Designing a minibinder against a bacterial CENP-V/GFA domain-containing protein

The target is a CENP-V/GFA domain-containing protein from bacteria.

Target sequence: MTKKTYHGSCHCGAVAFEARIDFDKGTTRCNCSICTKSRFWFAIVPPEDFKVEKGEDQLSDYSWIPPRKSESHLRYRFCKTCGVRTFAEGNGAKFYAVSIAALDGIEQDADQLAKSLKFNDGRHDDLKHAPADTRLL

Starting binder sequence: GKTREEYFDELLEIARKKGYNLQLVALALMSEEDSDYVFERYKELGDEEKEEFAKEFAKELEEIDKENQ

Modelled complex:
Amino acid sequence: MTKKTYHGSCHCGAVAFEARIDFDKGTTRCNCSICTKSRFWFAIVPPEDFKVEKGEDQLSDYSWIPPRKSESHLRYRFCKTCGVRTFAEGNGAKFYAVSIAALDGIEQDADQLAKSLKFNDGRHDDLKHAPADTRLL
Amino acid sequence: GKTREEYFDELLEIARKKGYNLQLVALALMSEEDSDYVFERYKELGDEEKEEFAKEFAKELEEIDKENQ
Repeated sequence: MTKKTYHGSCHCGAVAFEARIDFDKGTTRCNCSICTKSRFWFAIVPPEDFKVEKGEDQLSDYSWIPPRKSESHLRYRFCKTCGVRTFAEGNGAKFYAVSIAALDGIEQDADQLAKSLKFNDGRHDDLKHAPADTRLL
Repeated sequence: GKTREEYFDELLEIARKKGYNLQLVALALMSEEDSDYVFERYKELGDEEKEEFAKEFAKELEEIDKENQ
């Protein structure tokens, strides 16, 4: 299909953002530890398609260096008040991983969104094969 | 020389400008195995070769993604 504009927010309303997303490019759930613990389901967009509308100063962040990496690739941003994860910044904000759960009004695109879902085996660092077990993703 | 992050920024920019699937490219760059492959190959290339590498890399990722459908 085409890019559509979505608005998203944390739960308490302190943080709001806008993202232009084409779900036909795919969305991801991953079995790596951070995605599992945070239930992070995301779409990746370029910086020109993402904007924080409210509450940049209300965001906190988390970064870590995975065991087999030499540096962090993502800065995970969450509302410091309600804890809801909204998006992550990649490679110094050269792309954004936008939380699908934080988007408003996605019900009207539910069929496209369901078809967009890909499972990533981040636990084994294997992009060529889906995880063997996706039941808890 | 450029850092690993700077080389990946270049590749992401090519993918963005050429309309390649940024989801697949960014995910590959977060993978240890694929990102090492990209870094070691890409860092040795001139500008024209970088564009061709990005094209072939994105095509391979698309083919893998379709096979997992």

Every structure and binding outcome here comes from computation, and none has been measured.

What does the binder substitution E48D do? It leaves computed binding about the same. Neither glutamate nor the shorter aspartate makes lasting contact with the target from this spot in helix 4, which probably explains the indifference. The starting sequence remains the best design so far.

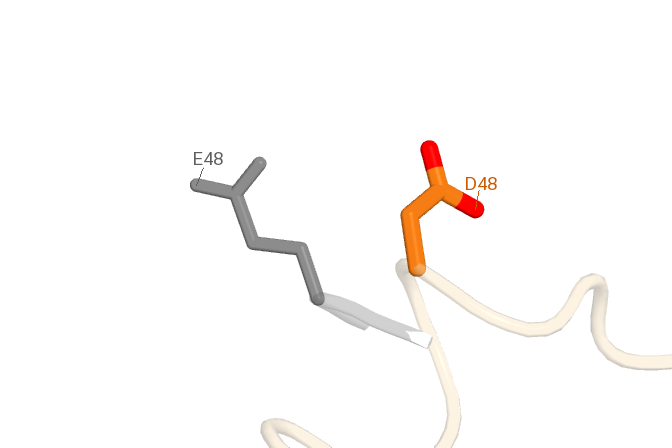
E48D, with no target residue near enough to draw; close-ups show the old side chain in gray, the new in orange and target residues in blue. Dashes in these pictures mark polar contacts in a single prediction; the description keeps to bonds found in a majority of the models.

How does N21Y+S35E fare? The pair is predicted to impair binding and is dropped. Loop residue N21 rests against target K25 and hydrogen-bonds to its backbone, while S35 in helix 3 only grazes target K69. The altered binder cannot be placed reliably, so its contacts are unknown and neither substitution can be singled out.

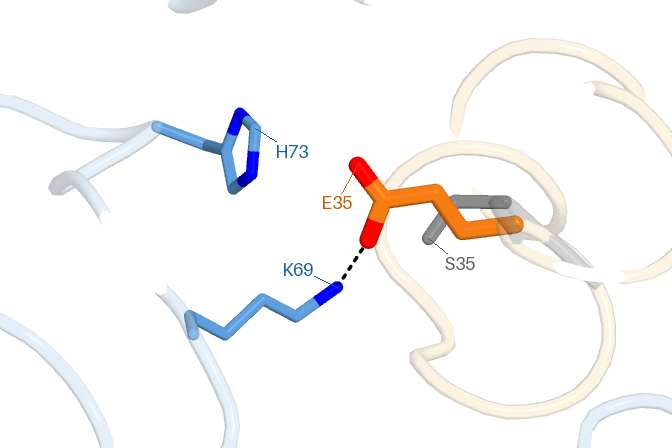
S35E with target K69 and H73.

What happens with S31Y? It is predicted to be tolerated, without benefit. In the loop after helix 2, S31 touches target L127 and makes a backbone hydrogen bond to target K69. Tyrosine trades that bond for one to target N120 and also reaches G122 and D125, but binder E32 loses its salt bridge to target R68. Gains and losses may cancel, and serine stays.

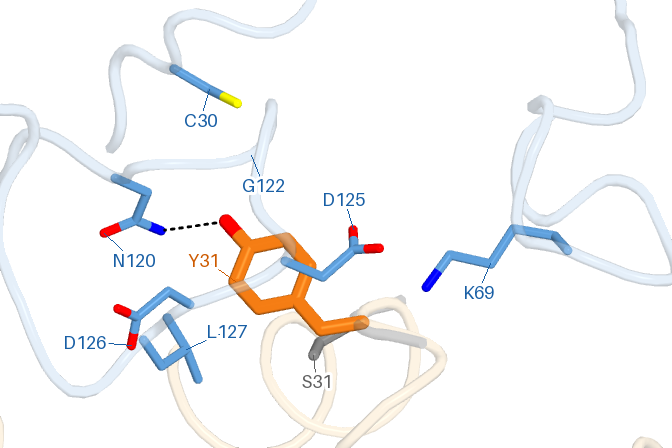
S31Y with target residues including K69, N120, G122, D125 and L127.

What comes of L29M+D34Y? Computed binding goes up sharply, making this the best design so far. Position 29 in helix 2 only brushes target H73 with either side chain. In helix 3, D34 hardly reaches target L127, whereas Y34 lies against it, and an aromatic ring plausibly suits leucine better than a charged carboxylate does. Binder Q23 also gains contact with target A43 and a hydrogen bond to the backbone of target F42, although binder E32 loses its salt bridge to target R68. This step alone cannot divide the credit, and both substitutions carry forward.

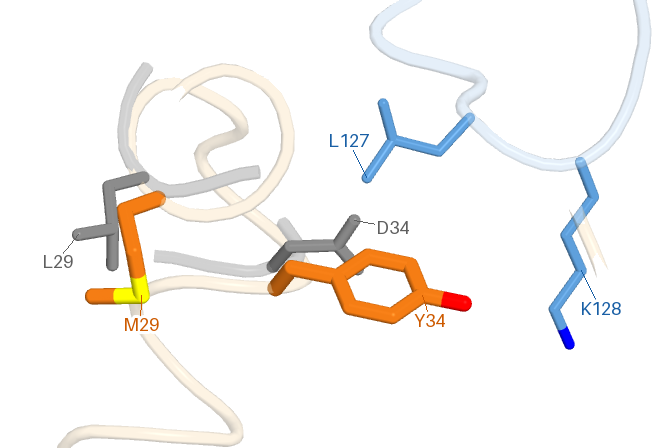
L29M+D34Y with target L127 and K128.

Does E32D make a difference? Computed binding hardly moves, so glutamate stays. In helix 3, either residue hydrogen-bonds through its backbone to target D125. The shorter aspartate turns a contact with target K69 into a salt bridge, but also brings its negative charge near D125, which may offset the attraction.

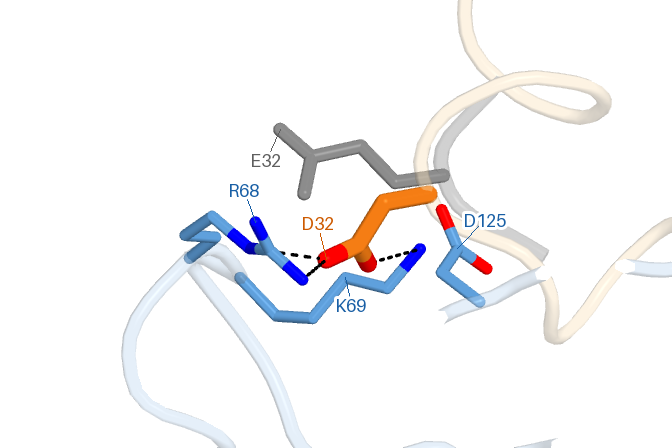
E32D with target R68, K69 and D125.

What is the effect of S31A+E32M? This step is predicted to destabilize the complex greatly and is discarded. In the best design so far, S31 hydrogen-bonds to target D125, which alanine, lacking a hydroxyl, can only touch. M32 lies against target R68 and D125 but loses the backbone bond to D125, as does binder E33. Losing these polar links is a likely cause, though the share of each substitution is unknown.

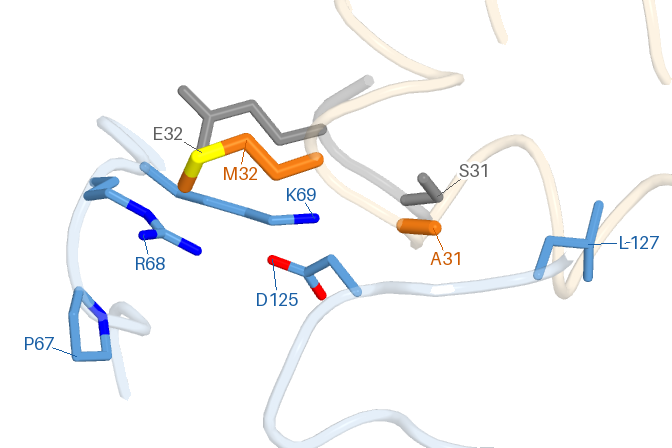
S31A+E32M with target P67, R68, K69, D125 and L127.

How does the binder respond to L27F? Computed binding goes down steeply, and leucine is retained. Both side chains sit against target T28 and F42 from helix 2. With phenylalanine, however, binder Q23 shifts a hydrogen bond from the backbone of target F42 to that of G26 and loses touch with A43. The larger ring seems to disturb its neighbour one helical turn away.

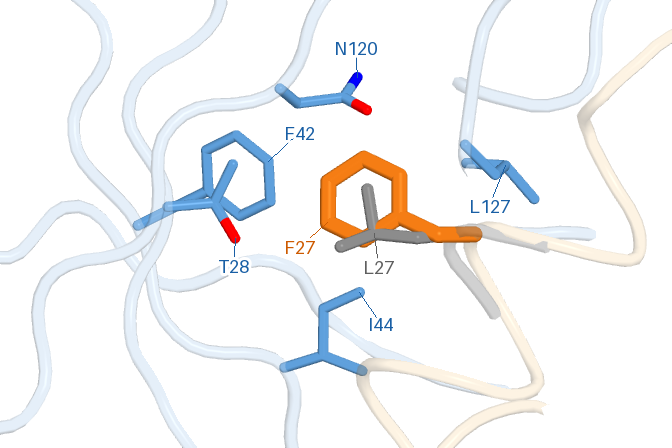
L27F with target T28, F42, I44, N120 and L127.

What about A28L? It is predicted to be severely damaging and is not kept. Alanine in helix 2 scarcely meets target L127, and leucine makes fuller contact. Along the same helix, though, Q23 parts from target A43, L27 from target T28 and M30 from target H73. The added bulk may lever the helix out of position.

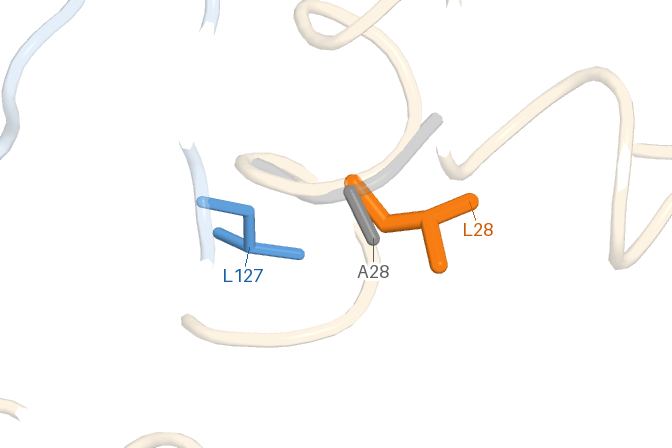
A28L with target L127.

Where does M30Q lead? It is predicted to diminish binding markedly, so methionine stays. From helix 2, M30 nestles against target H73 and L74. Glutamine keeps the backbone hydrogen bond to target K69 but gives up that packing. Since the side chains are similar in length, the polar amide is probably a poor match for this patch.

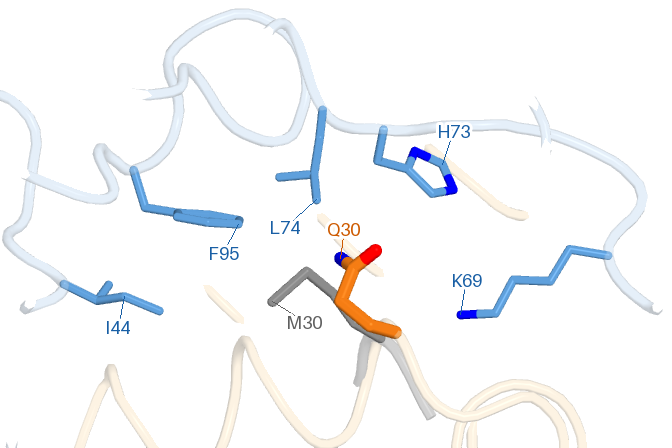
M30Q with target I44, K69, H73, L74 and F95.

How does D9Q+E32R turn out? Computed binding goes down, and the pair is set aside. In helix 1, Q9 still touches target K94 but lacks the hydrogen bond that D9 makes to target N91. R32 keeps its backbone bond to target D125 while placing a positive charge beside target R68. The lost bond, the repulsion or both could be responsible.

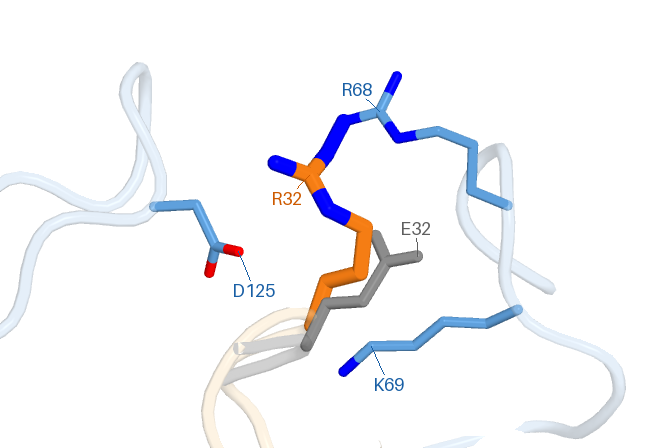
E32R with target R68, K69 and D125.

What follows from G19E+N21E? The pair is predicted to impair binding severely and is rejected. Beforehand, loop residue G19 skims target K25 and N21 hydrogen-bonds to that lysine's backbone. Afterwards, no dependable arrangement of the complex emerges. Glutamates might seem good partners for a lysine, but the loop may need glycine's flexibility or asparagine's hydrogen bond more.

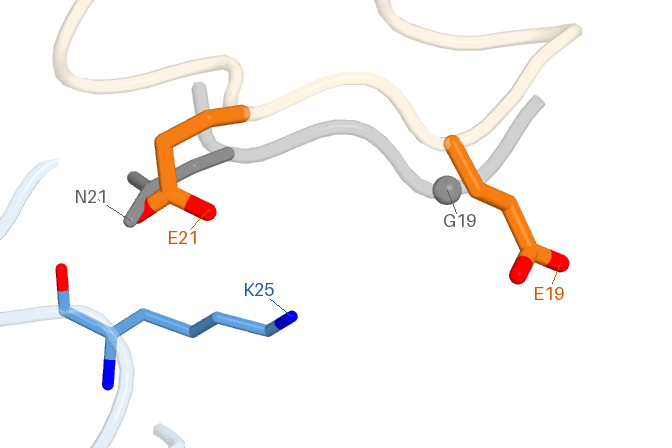
G19E+N21E with target K25.

What does Y42F bring? It is predicted to improve binding and joins the best design so far. The substitution removes a hydroxyl in helix 3, where neither ring has a persistent contact with the target. Elsewhere, binder Q69 gains contact with target K118 and binder E33 loses its backbone bond to target D125. These contacts do not explain the gain.

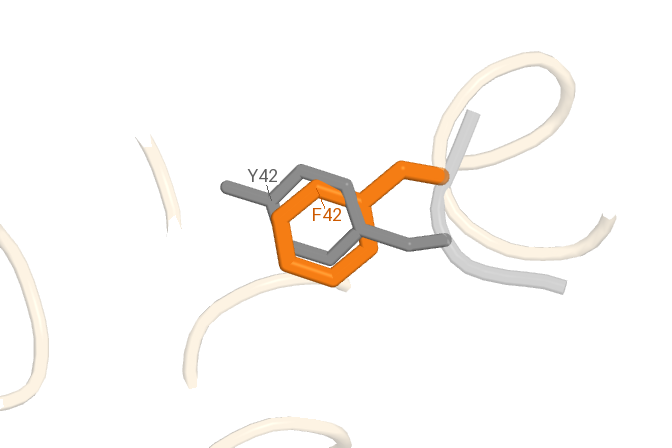
Y42F, with no target residue close enough to be shown.

How does Q23N+M30D compare? Computed binding falls a long way, and neither substitution is kept. Q23 in helix 2 hydrogen-bonds to target T28 and to the backbone of target F42 and I44. The shorter asparagine holds T28 but loses the backbone bonds. D30 gains a salt bridge to target K69 and a hydrogen bond to H73, yet leaves L74. The new polar contacts apparently cannot make up for the combined losses.

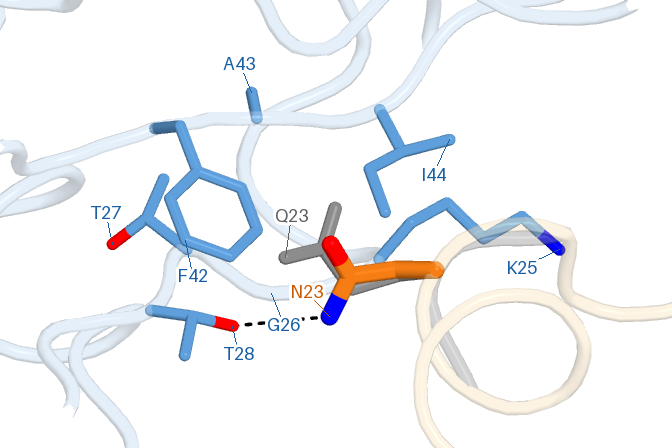
Q23N with target residues including G26, T28, F42, A43 and I44.

What is the result of M29L? Restoring the original leucine is predicted to boost binding, giving a new best design so far. The position stays peripheral, grazing target K69 instead of H73, so the effect is probably indirect. Binder E5 and L12 gain contacts with target N91, and binder M30 with target F95, while binder F8 loses its hold on both. The result also suggests that D34Y supplied the benefit of L29M+D34Y.

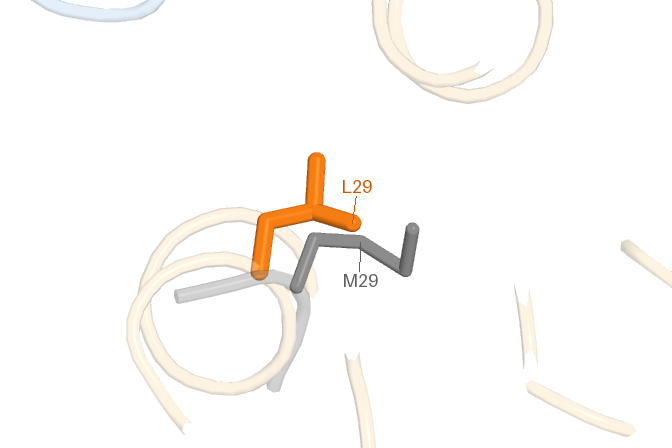
M29L, with no target residue within drawing range.

What happens under F8T+S31E? The pair is predicted to destabilize the complex and is dropped. F8 in helix 1 leans on target H73, whereas threonine finds no lasting partner, and binder E5 and D9 lose their hydrogen bonds to target N91. E31 forms a salt bridge with target K69 but replaces serine's hydrogen bond to D125 with a close approach of like charges. Either site could account for the decline.

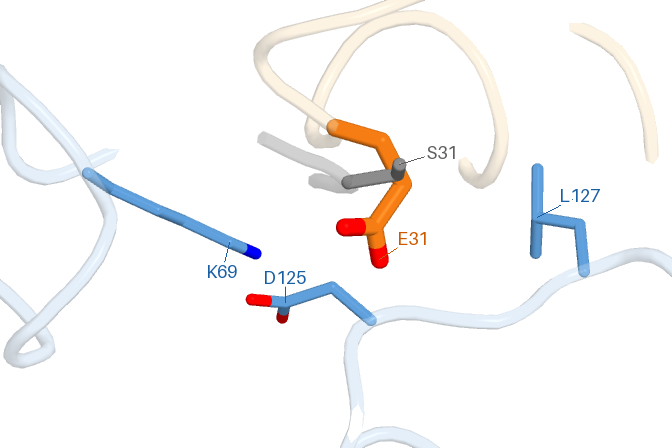
S31E with target K69, D125 and L127.

How does L27K play out? It is predicted to diminish binding, so leucine remains. Lysine still touches target T28 but leaves target F42 for N120, and binder Q23 loses its bond to the backbone of target F42. That bond also disappears with L27F, suggesting that leucine's size and nonpolar shape help hold Q23 in place.

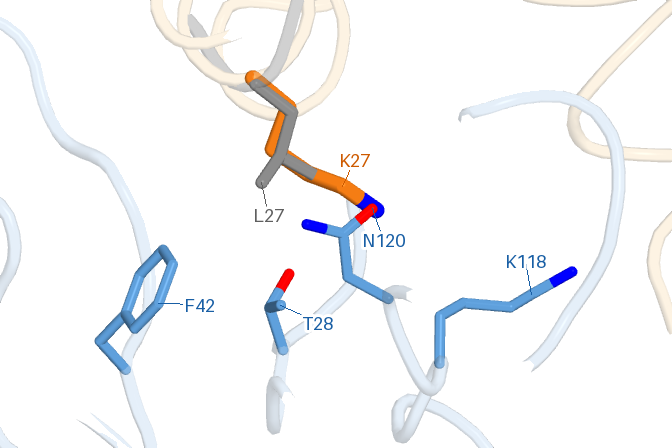
L27K with target T28, F42, K118 and N120.

What does F8D+L22M do? Computed binding goes down, and the pair is not adopted. L22 in helix 2 fits against target I44 and P46, which the more flexible methionine only brushes. D8 makes just glancing contact with target H73 and N91, and binder E5 and D9 lose their bonds to N91. Looser packing at either position is a plausible cause.

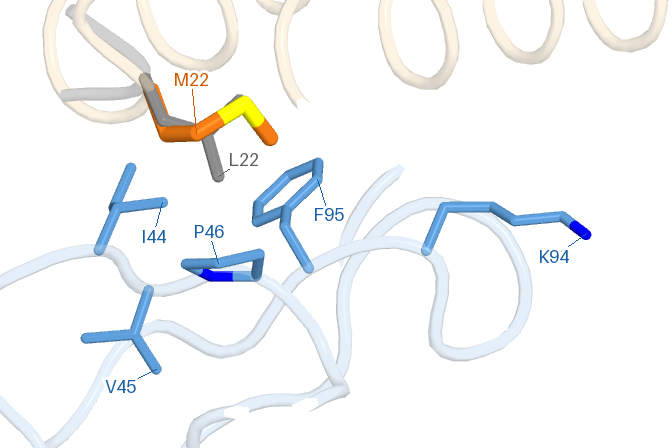
L22M with target I44, V45, P46, K94 and F95.

How does F8Y fare? It is predicted to be tolerated but offers no advantage, so phenylalanine stays. Tyrosine gives up the packing against target H73 and lightly touches E71 and N91, while binder M30 loses its backbone bond to target K69. The ring's contact with H73 therefore appears dispensable.

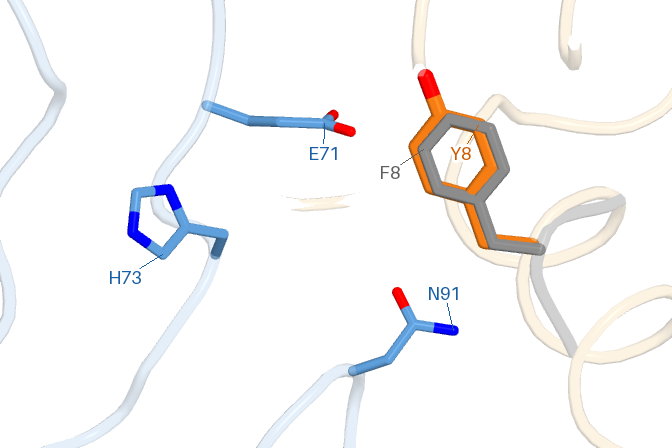
F8Y with target E71, H73 and N91.

The best design overall carries D34Y+Y42F. It is predicted to bind far better than the starting design, and its interface is modelled with confidence.

Final binder sequence: GKTREEYFDELLEIARKKGYNLQLVALALMSEEYSDYVFERFKELGDEEKEEFAKEFAKELEEIDKENQ

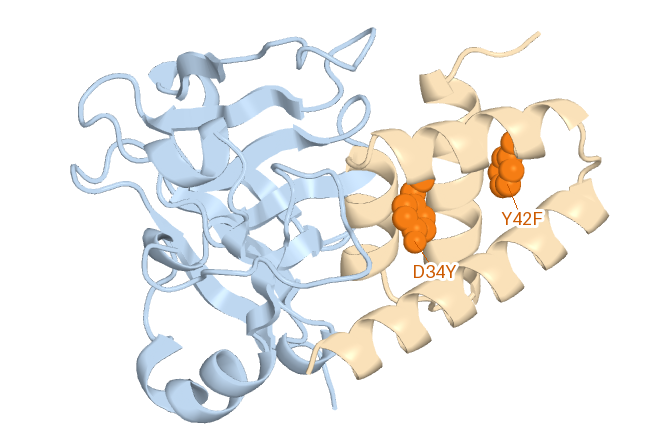
The whole final complex, with the target in pale blue, the binder in pale orange and the side chains changed by D34Y+Y42F as orange spheres.

What does this target want from a binder? The predictions favor a closely fitted helix 2, with L22 against target I44 and P46, A26 against target I44 and F95, leucine at 27 against target T28 and F42, a small residue at 28, and nonpolar methionine at 30 against target L74 and F95. Among these, glutamine at 23 has the reach to hydrogen-bond to the target's backbone. In helix 3, they favor tyrosine at 34 beside target L127 and, away from the interface, phenylalanine at 42.

Around this core, the favored design keeps polar links from D9 to target N91, R16 to target E48, N21 to target K25, and S31 and the backbone of an acidic residue 32 to target D125. Support for these is less direct, since R16 is never varied and the setbacks at the others come from paired substitutions. The predictions argue against extra bulk at 27 or 28, lysine at 27 and polar side chains at 30. More tentatively, they disfavor shortening Q23, altering the loop at G19 and N21, putting small polar residues at 8, and placing a positive charge beside target R68.